An aspartate sits on a strand of our target, two places from a valine and four from an isoleucine: a negative charge in greasy company. The target is a PsbP C-terminal domain-containing protein from Myxococcota, possibly just one domain of it.

Target sequence: MRWRLGTWLFLSLITMGCATTGTLQSGVYRGTQTSYQIGSLGPDWTPVTVNQQNDLAWHNETKDAVMHVDSDCDPGLDIPLTALRSHLMIGFTEREVIDEEVVPMDGREALRTHFTAKLDGVPRDILLQILKKDDCVYDFGLITPAGPSFDQALVDFEGMLAGFTTTVSPQ

Our binder is a 66-residue minibinder, for which no binding position can initially be assigned with confidence.

Starting sequence: DDRFDRRRFMRLLVLIAILLNGDGDGVDPDELFELFTFYYNNGDDDDYDDFYRYFLRLIRRRRRRD

Predicted structure:
């Protein structure tokens, strides 16, 4: 009985720490797989780090919003942009696509999808933008409550996106 | 190997956890990833919806403890 409970506890404690090894300095993210510049977010966006493989994430308490940038260079992700988008939507219920379009981004085409879904019975606005470039996938996301928070946070999200470009890492 | 790529979705779940908890403290991403992997590999759409509701309850409980 005792050693069976101890086995459970040990199995649940194996993984920890910040898996993200990249840093953001003066608008330039330098990670192990990718390096890129982003635009200015504006005031009141607080960087957030969790035990995950996110490149960059921020929370804005005033606008009740979160946004992130992630990158992944796994060859298994070389699938159509619409499939990449669908994989991110599968976890939401009561989804309604508001708008979806292909947009130019950093010399390529990105898929931009705005949809609503409910989280805990509360409608949320979700904006995804997905870019494939140089054998990597870049995910950009913004989540707010439905309503005026989205339009307010969108300005900052667009500012961040507008300055995005991949950079050459000497390493 | 044509399976749903769970990594990108799990990163989005962390973003949702930040929104619901403020900064994501008390979220165990490896526990969430193991639970998601179990439901995804062994379930259908209904099982996934149950996992998602469980995830939301877990996040709310951790938030209240602080």
């Amino acid at each position: 009985m005792r050693w069976r409970l101890g086995t459970w506890l040990f199995l649940s404690l194996i993984t920890m720490g910040c898996a993200t090894t990249g840093t953001l300095q003066s608008g330039v993210y330098r990670g192990t797989q990718t390096s890129y510049q982003i635009g200015s977010l504006g005031p009141d966006w607080t960087p957030v780090t969790v035990n995950q493989q996110n490149d960059l994430a921020w929370h804005n308490e005033t606008k009740d919003a979160v946004m992130h940038v992630d990158s992944d260079c796994d060859p298994g992700l070389d699938i159509p942009l619409t499939a990449l988008r669908s994989h991110l939507m599968i976890g939401f219920t009561e989804r309604e696509v508001i708008d979806e379009e292909v947009v130019p981004m950093d010399g390529r085409e990105a898929l931009r999808t705005h949809f609503t879904a409910k989280l805990d019975g509360v409608p949320r606005d979700i904006l995804l933008q997905i870019l494939k470039k140089d054998d990597c996938v870049y995910d950009f996301g913004l989540i707010t409550p439905a309503g005026p928070s989205f339009d307010q946070a969108l300005v900052d999200f667009e500012g961040m996106l507008a300055g995005f470009t991949t950079t050459v890492s000497p390493q | 190997d044509d399976r749903f790529d769970r990594r990108r979705f799990m990163r989005l779940l962390v973003l949702i956890a930040i929104l619901l908890n403020g900064d994501g403290d008390g979220v165990d991403p490896d526990e969430l990833f193991e639970l998601f992997t179990f439901y995804y590999n062994n379930g259908d759409d209904d099982d996934y919806d149950d996992f998602y509701r469980y995830f939301l309850r877990l996040i709310r409980r951790r938030r209240r403890r602080d």

Every structure and binding effect here is computed, and none is measured. Each candidate carries replacements in the best binder so far, which we call the baseline.

Problem: Do L12P, L56D and R60V give this binder better predicted affinity than the baseline has?

Solution: No, poorer predicted affinity. Neither design docks convincingly, so contacts cannot say why. Proline at 12 may disturb the binder's first helix, while its third helix trades a leucine for an acid and an arginine for a valine. We keep the start.

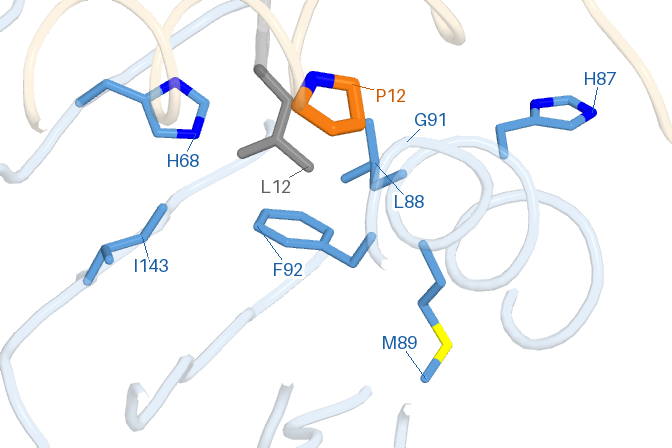
L12P near target His68, Leu88 and Phe92, with the old side chain gray, the new one orange and target residues blue. Here and below, any dashes link polar atoms that lie close in one sampled model; the text goes by what most predictions agree on, which may be fewer bonds.

Problem: Compare the L12I, L19K, Y48F candidate with the baseline: which is predicted to bind more tightly?

Solution: The baseline. Two replacements are modest, but lysine puts a charge into a hydrophobic stretch of the binder's first helix. With no dependable placement for either design, that is only a suspect.

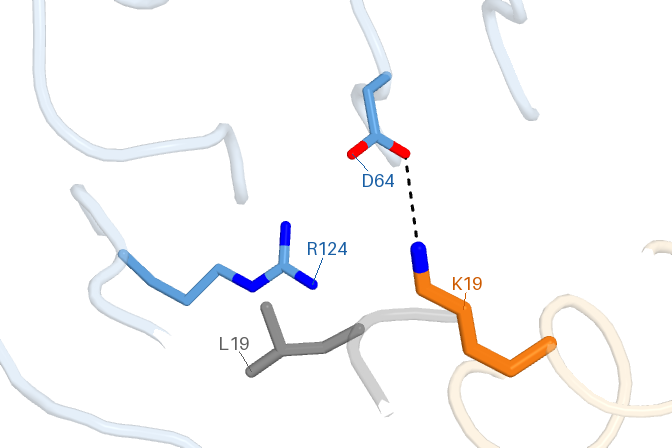
L19K near target Asp64 and Arg124, with the old binder laid onto the new pose.

Problem: Do I18M, Y52F and R60Y disrupt the predicted association with the target?

Solution: Yes, the modelled association suffers. The first helix gains a flexible methionine, and the third loses a hydroxyl at 52 and a positive charge at 60. The docking is still too uncertain to tell us which matters.

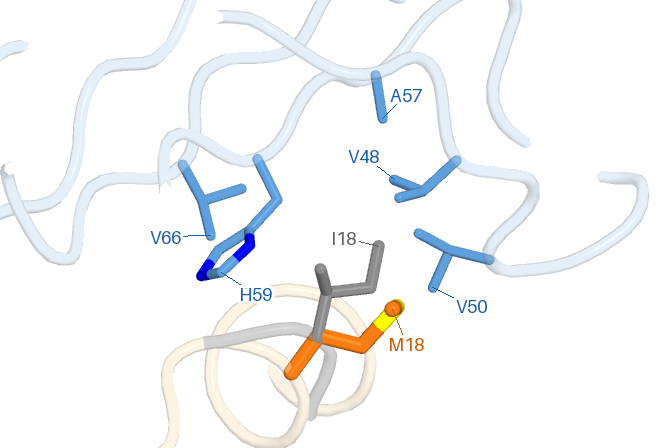
I18M beside target Val48, Val50 and Val66.

Problem: What is your best estimate: do F9P, L19V and D30I strengthen, weaken or preserve binding?

Solution: They preserve it, by this estimate. The candidate does find a position, with binder Pro9 against target His87 and Leu88, and binder Val19 against target His59 and Val66. Binder Ile30 has no consistent partner. These contacts bring no overall gain, so the start remains the baseline.

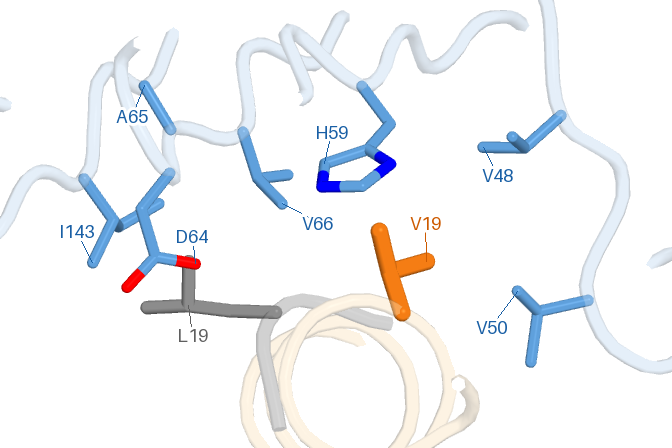
L19V beside target His59 and Val66.

Problem: True or false: the D23E, Y52Q candidate is predicted to bind less tightly than the baseline.

Solution: False; predicted binding is roughly equal. A loop acid grows by one carbon, and a ring in the third helix becomes a polar amide. Neither design has a trustworthy placement, so the tie says little about either position.

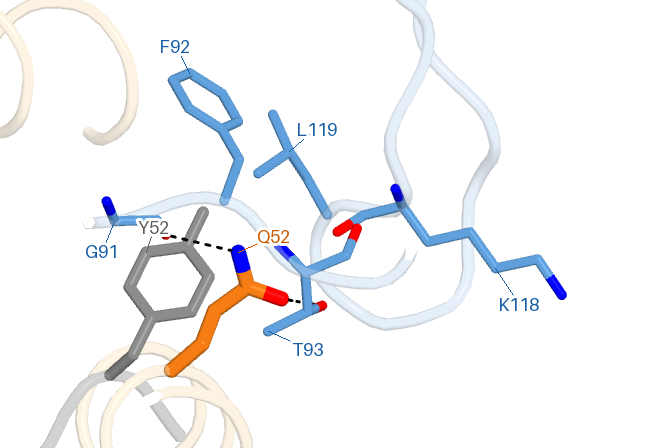
Y52Q near target Gly91, Phe92 and Leu119.

Problem: Should we expect better affinity from I18V and Y52F than from the baseline?

Solution: Yes, better predicted affinity. The binder now has a definite position, its Val18 resting on target Val48 and its Phe52 on target Gly91 and Phe92. Both make nonpolar contacts, and a glycine lets a flat ring approach the backbone. Y52F appeared earlier in a losing combination, so we cannot credit it alone. Both replacements enter the baseline.

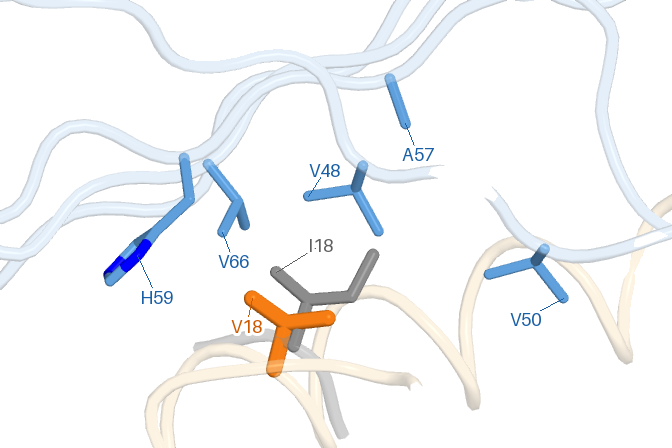
I18V beside target Val48, Val50 and Val66.

Problem: Set the R11K, D30S candidate beside the baseline: which should bind more tightly?

Solution: Neither; the predictions look equivalent. Binder Arg11 hydrogen-bonds to the backbone of target Gln53 and Ser71. Lysine keeps the first bond and forms a salt bridge with target Asp70, while binder position 30 has no lasting contact either way. The binder shifts, and its gains and losses may cancel. The baseline stands.

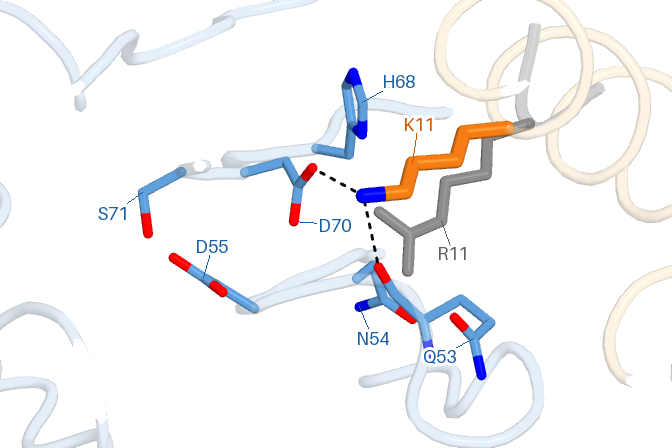
R11K among target Gln53, Asp70 and Ser71.

Problem: Is the modelled association disrupted by F9N, L15N and F52L?

Solution: No, it is predicted to be about the same. Binder Phe9 lies on target Leu88, Ile90 and Gly91; asparagine instead hydrogen-bonds to the backbone of target His87, Leu88 and Ile90. Binder Asn15 gives up the leucine's hold on target Val66, Met67 and His68, and binder Leu52 keeps target Gly91 but loses Phe92. As the pose moves, new packing from binder Leu13 and Ile16 may compensate. Nothing is carried forward.

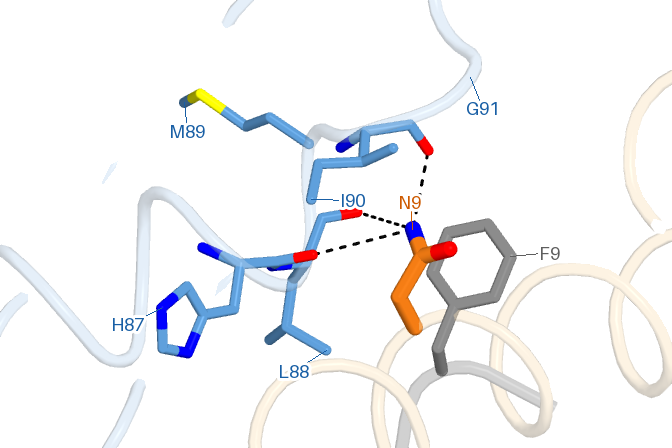
F9N beside target His87, Leu88 and Ile90.

Problem: Would you estimate that F4L, M10Y and G24L strengthen, weaken or preserve binding?

Solution: They preserve it, by this estimate. Binder position 4 leaves target His87 for the loop at Asp74, Gly76 and Leu77. Binder positions 10 and 24 previously had no stable partners; now the tyrosine grazes target Asn51 and Gln53, and the leucine meets target Val50. Touching more of the target is not automatically an improvement, and we keep the baseline.

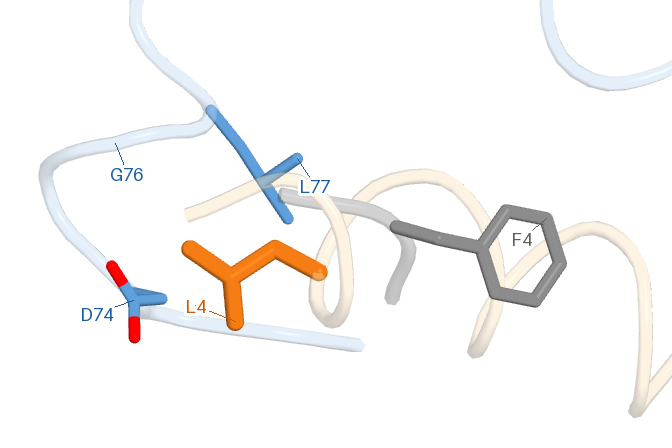
F4L near target Asp74, Gly76 and Leu77, with the old binder superposed on the new pose.

Problem: True or false: F9S with L56F loosens predicted binding.

Solution: True, it is predicted to bind less tightly. The baseline holds its Phe9 against target Leu88, Ile90 and Gly91, and its Leu56 against target Asp120; the candidate can no longer be placed reliably. It is tempting to blame the lost ring, but proline and asparagine at 9 both appeared in ties. The bulkier residue at 56 could equally be responsible.

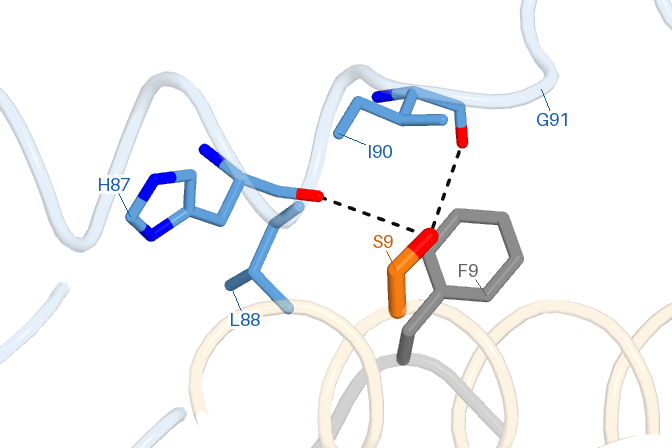
F9S near target Leu88, Ile90 and Gly91.

Problem: Do D5L and L15I give better predicted affinity than the baseline has?

Solution: Yes, better predicted affinity. Binder Asp5 sits close to target Asp72, one negative charge facing another. Leucine removes that pairing and settles against target Ile79 and His87, a plausible source of the gain. Binder Ile15 keeps the leucine's contacts with target Val66 and His68, though not Met67. Neither replacement is tested alone, and we adopt both.

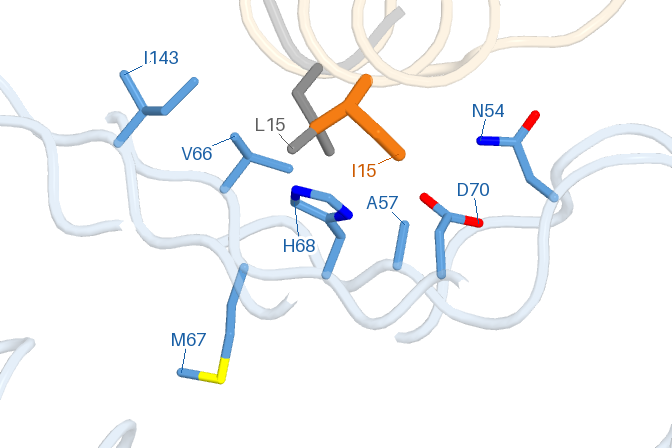
L15I beside target Val66, Met67 and His68.

Problem: Which is predicted to bind more tightly, the R8T, D30E candidate or the baseline?

Solution: The baseline, by a wide margin. Its Arg8 lies along target Leu84, Leu88 and Val137, hydrogen-bonds to the Leu84 backbone and forms a salt bridge with Asp139, the aspartate we began with. A long carbon chain with a charged tip suits that mixed pocket. Threonine is short and neutral, and ends up at target His87 and Ile90 as the binder shifts. Losing the arginine is the likelier cause, although binder Glu30 also forfeits Asp30's hydrogen bond to target Gln53.

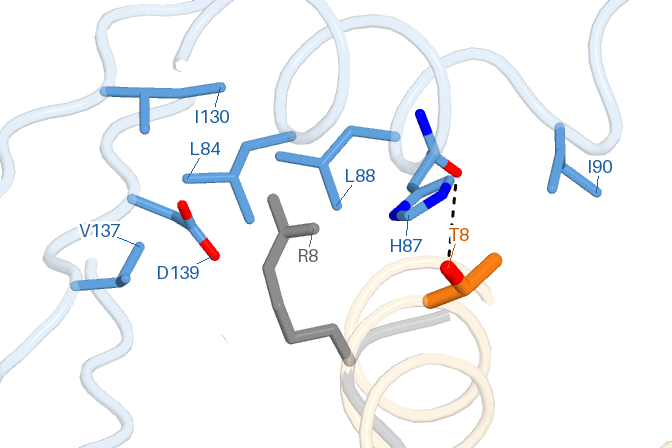
R8T near target Leu84, Leu88, Val137 and Asp139.

Problem: Do D1N, L12M and D49E disrupt the predicted association?

Solution: No, it is greatly promoted in the model. Binder Asp1 is near another acid, target Asp74; asparagine drops the charge and retains the contact with target Ile79. Binder Met12 rests on target Leu88 as leucine did, and binder Glu49 only brushes target Ile90. Relief of repulsion is a reasonable guess, but such small contact changes do not fully explain so large a gain. All three join the baseline.

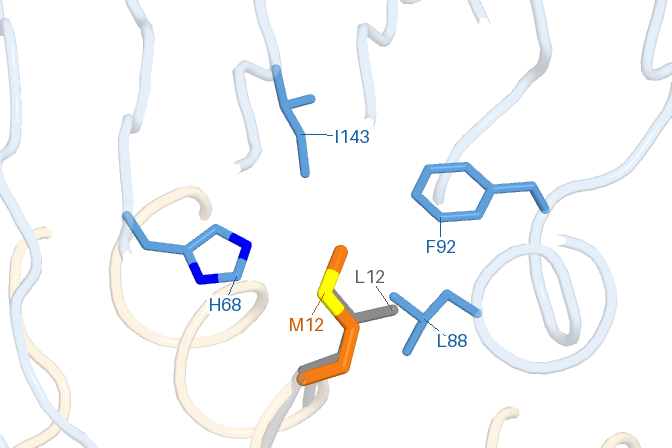
L12M beside target His68, Leu88 and Phe92.

Problem: What is your estimate for R11Q, V14F and R60K: stronger, weaker or unchanged binding?

Solution: Weaker, by this estimate. Binder Gln11 hydrogen-bonds to the backbone of target Gln53 and Ser71, but cannot replace the salt bridge that arginine now makes with target Asp72. Binder Phe14 spreads beyond target Asn54 to Val48 and Val50, while binder Pro29 and Asp30 lose target Gln53. Binder Lys60 preserves the salt bridge to target Asp120, so the lost charge at 11 or the added bulk at 14 seems more suspect. The baseline stays.

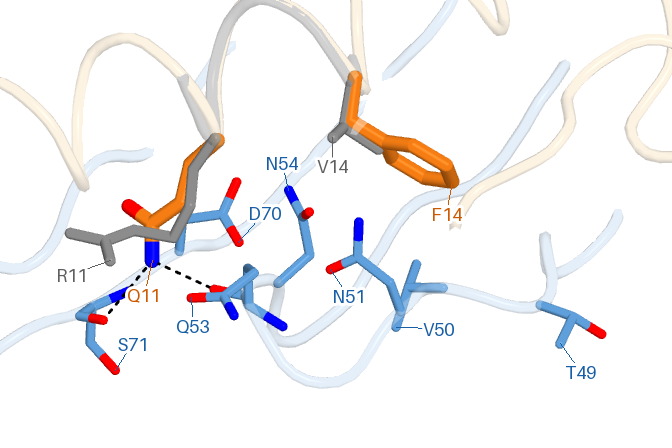
R11Q and V14F near target Val50, Gln53, Asn54 and Ser71.

Problem: True or false: the R11K, V18I candidate is predicted to bind less tightly than the baseline.

Solution: False; it is predicted to bind more tightly. Binder Lys11 keeps the salt bridge with target Asp72 and adds hydrogen bonds to the backbone of target Gln53 and Ser71. Position 18 returns to its original isoleucine, touching target Val48 and Val66 as valine did. R11K appeared earlier in a tie, so any benefit may depend on its surroundings. We carry both forward.

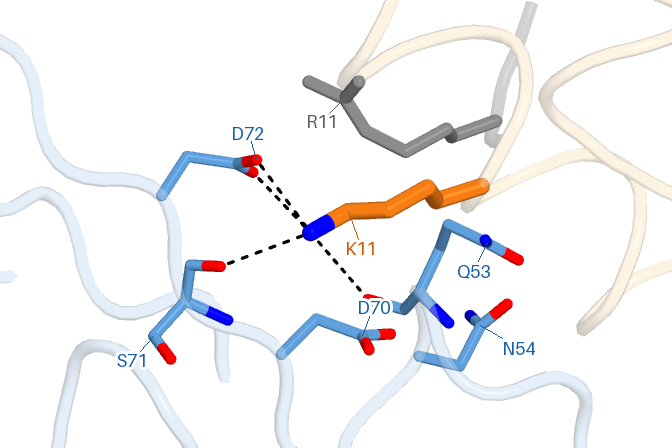
R11K among target Gln53, Ser71 and Asp72.

Problem: Do G22K and D23K improve on the baseline's predicted affinity?

Solution: No, predicted affinity is much poorer. Binder Gly22 and Asp23, in a loop, only skim target Val48, with the glycine also near His59. Binder Lys22 leans on target His59, and Lys23 finds no regular partner. Farther off, binder Arg8 loses its packing against target Asp139. Removing a flexible glycine and reversing a charge may alter the loop, but the local contacts do not account for the size of the loss.

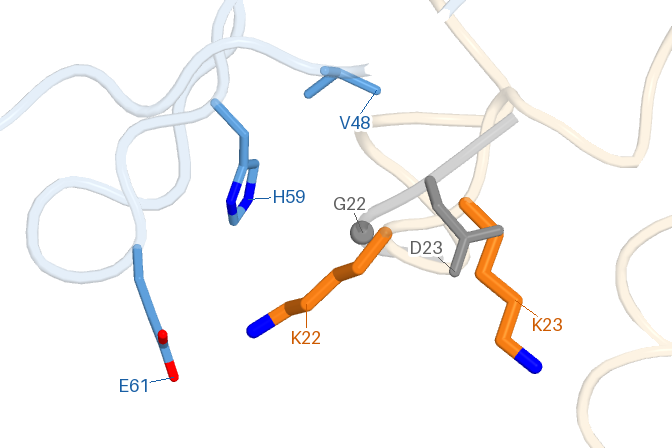
G22K and D23K near target Val48, His59 and Glu61.

Problem: Compare the F38D, D66A candidate with the baseline: which is expected to bind more tightly?

Solution: Neither; they look equivalent in the model. Binder position 38, in the second helix, and position 66, at the chain's end, have no sustained target contact before or after. That probably explains why even a drastic chemical change matters little. We keep the baseline.

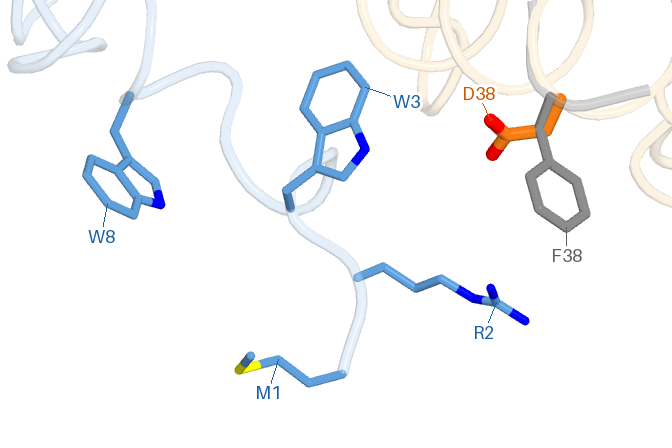
F38D with target Met1, Arg2, Trp3 and Trp8.

The best design overall is therefore the baseline established by R11K and V18I. It differs from the start by D1N, D5L, R11K, L12M, L15I, D49E and Y52F, is predicted to bind far better, and has a confidently modelled interface.

Final sequence: NDRFLRRRFMKMLVIIAILLNGDGDGVDPDELFELFTFYYNNGDDDDYEDFFRYFLRLIRRRRRRD

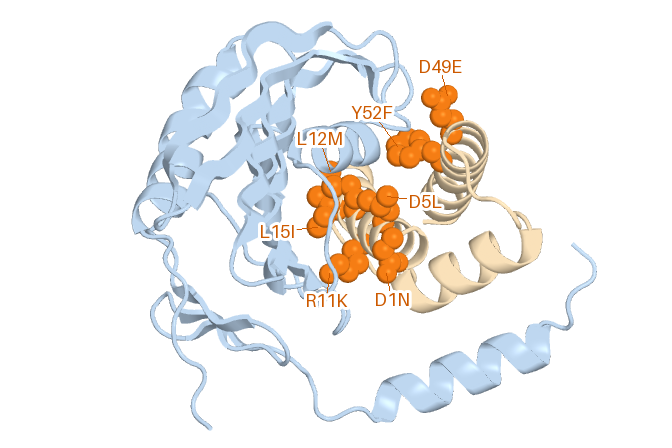
The final complex, with the target pale blue, the binder pale orange and side chains that differ from the start as orange spheres.

So what does this target want? The predictions favor a first helix that carries most of the interface through two positive charges set among hydrophobic side chains. Binder Arg8 reaches past target Leu84 and Leu88 to Asp139, and binder Lys11 pairs with target Asp72 while bonding to nearby backbone. Around them, binder Phe4 and Leu5 cover target Ile79, Met12 covers target Leu88, and Ile15, Ile18 and Leu19 gather on target Val66. Binder Phe9 meets target His87 and Ile90, though this position seems more tolerant.

The other helices lend support: binder Asp30 hydrogen-bonds to target Gln53, binder Phe52 rests on target Gly91 and Leu119, and a positive side chain at 60 pairs with target Asp120.

The predictions disfavor acids at binder positions 1 and 5, near target Asp74 and Asp72, short or neutral side chains at 8 and 11, and a pair of lysines at 22 and 23. Because the replacements came in groups, each of these preferences remains an inference.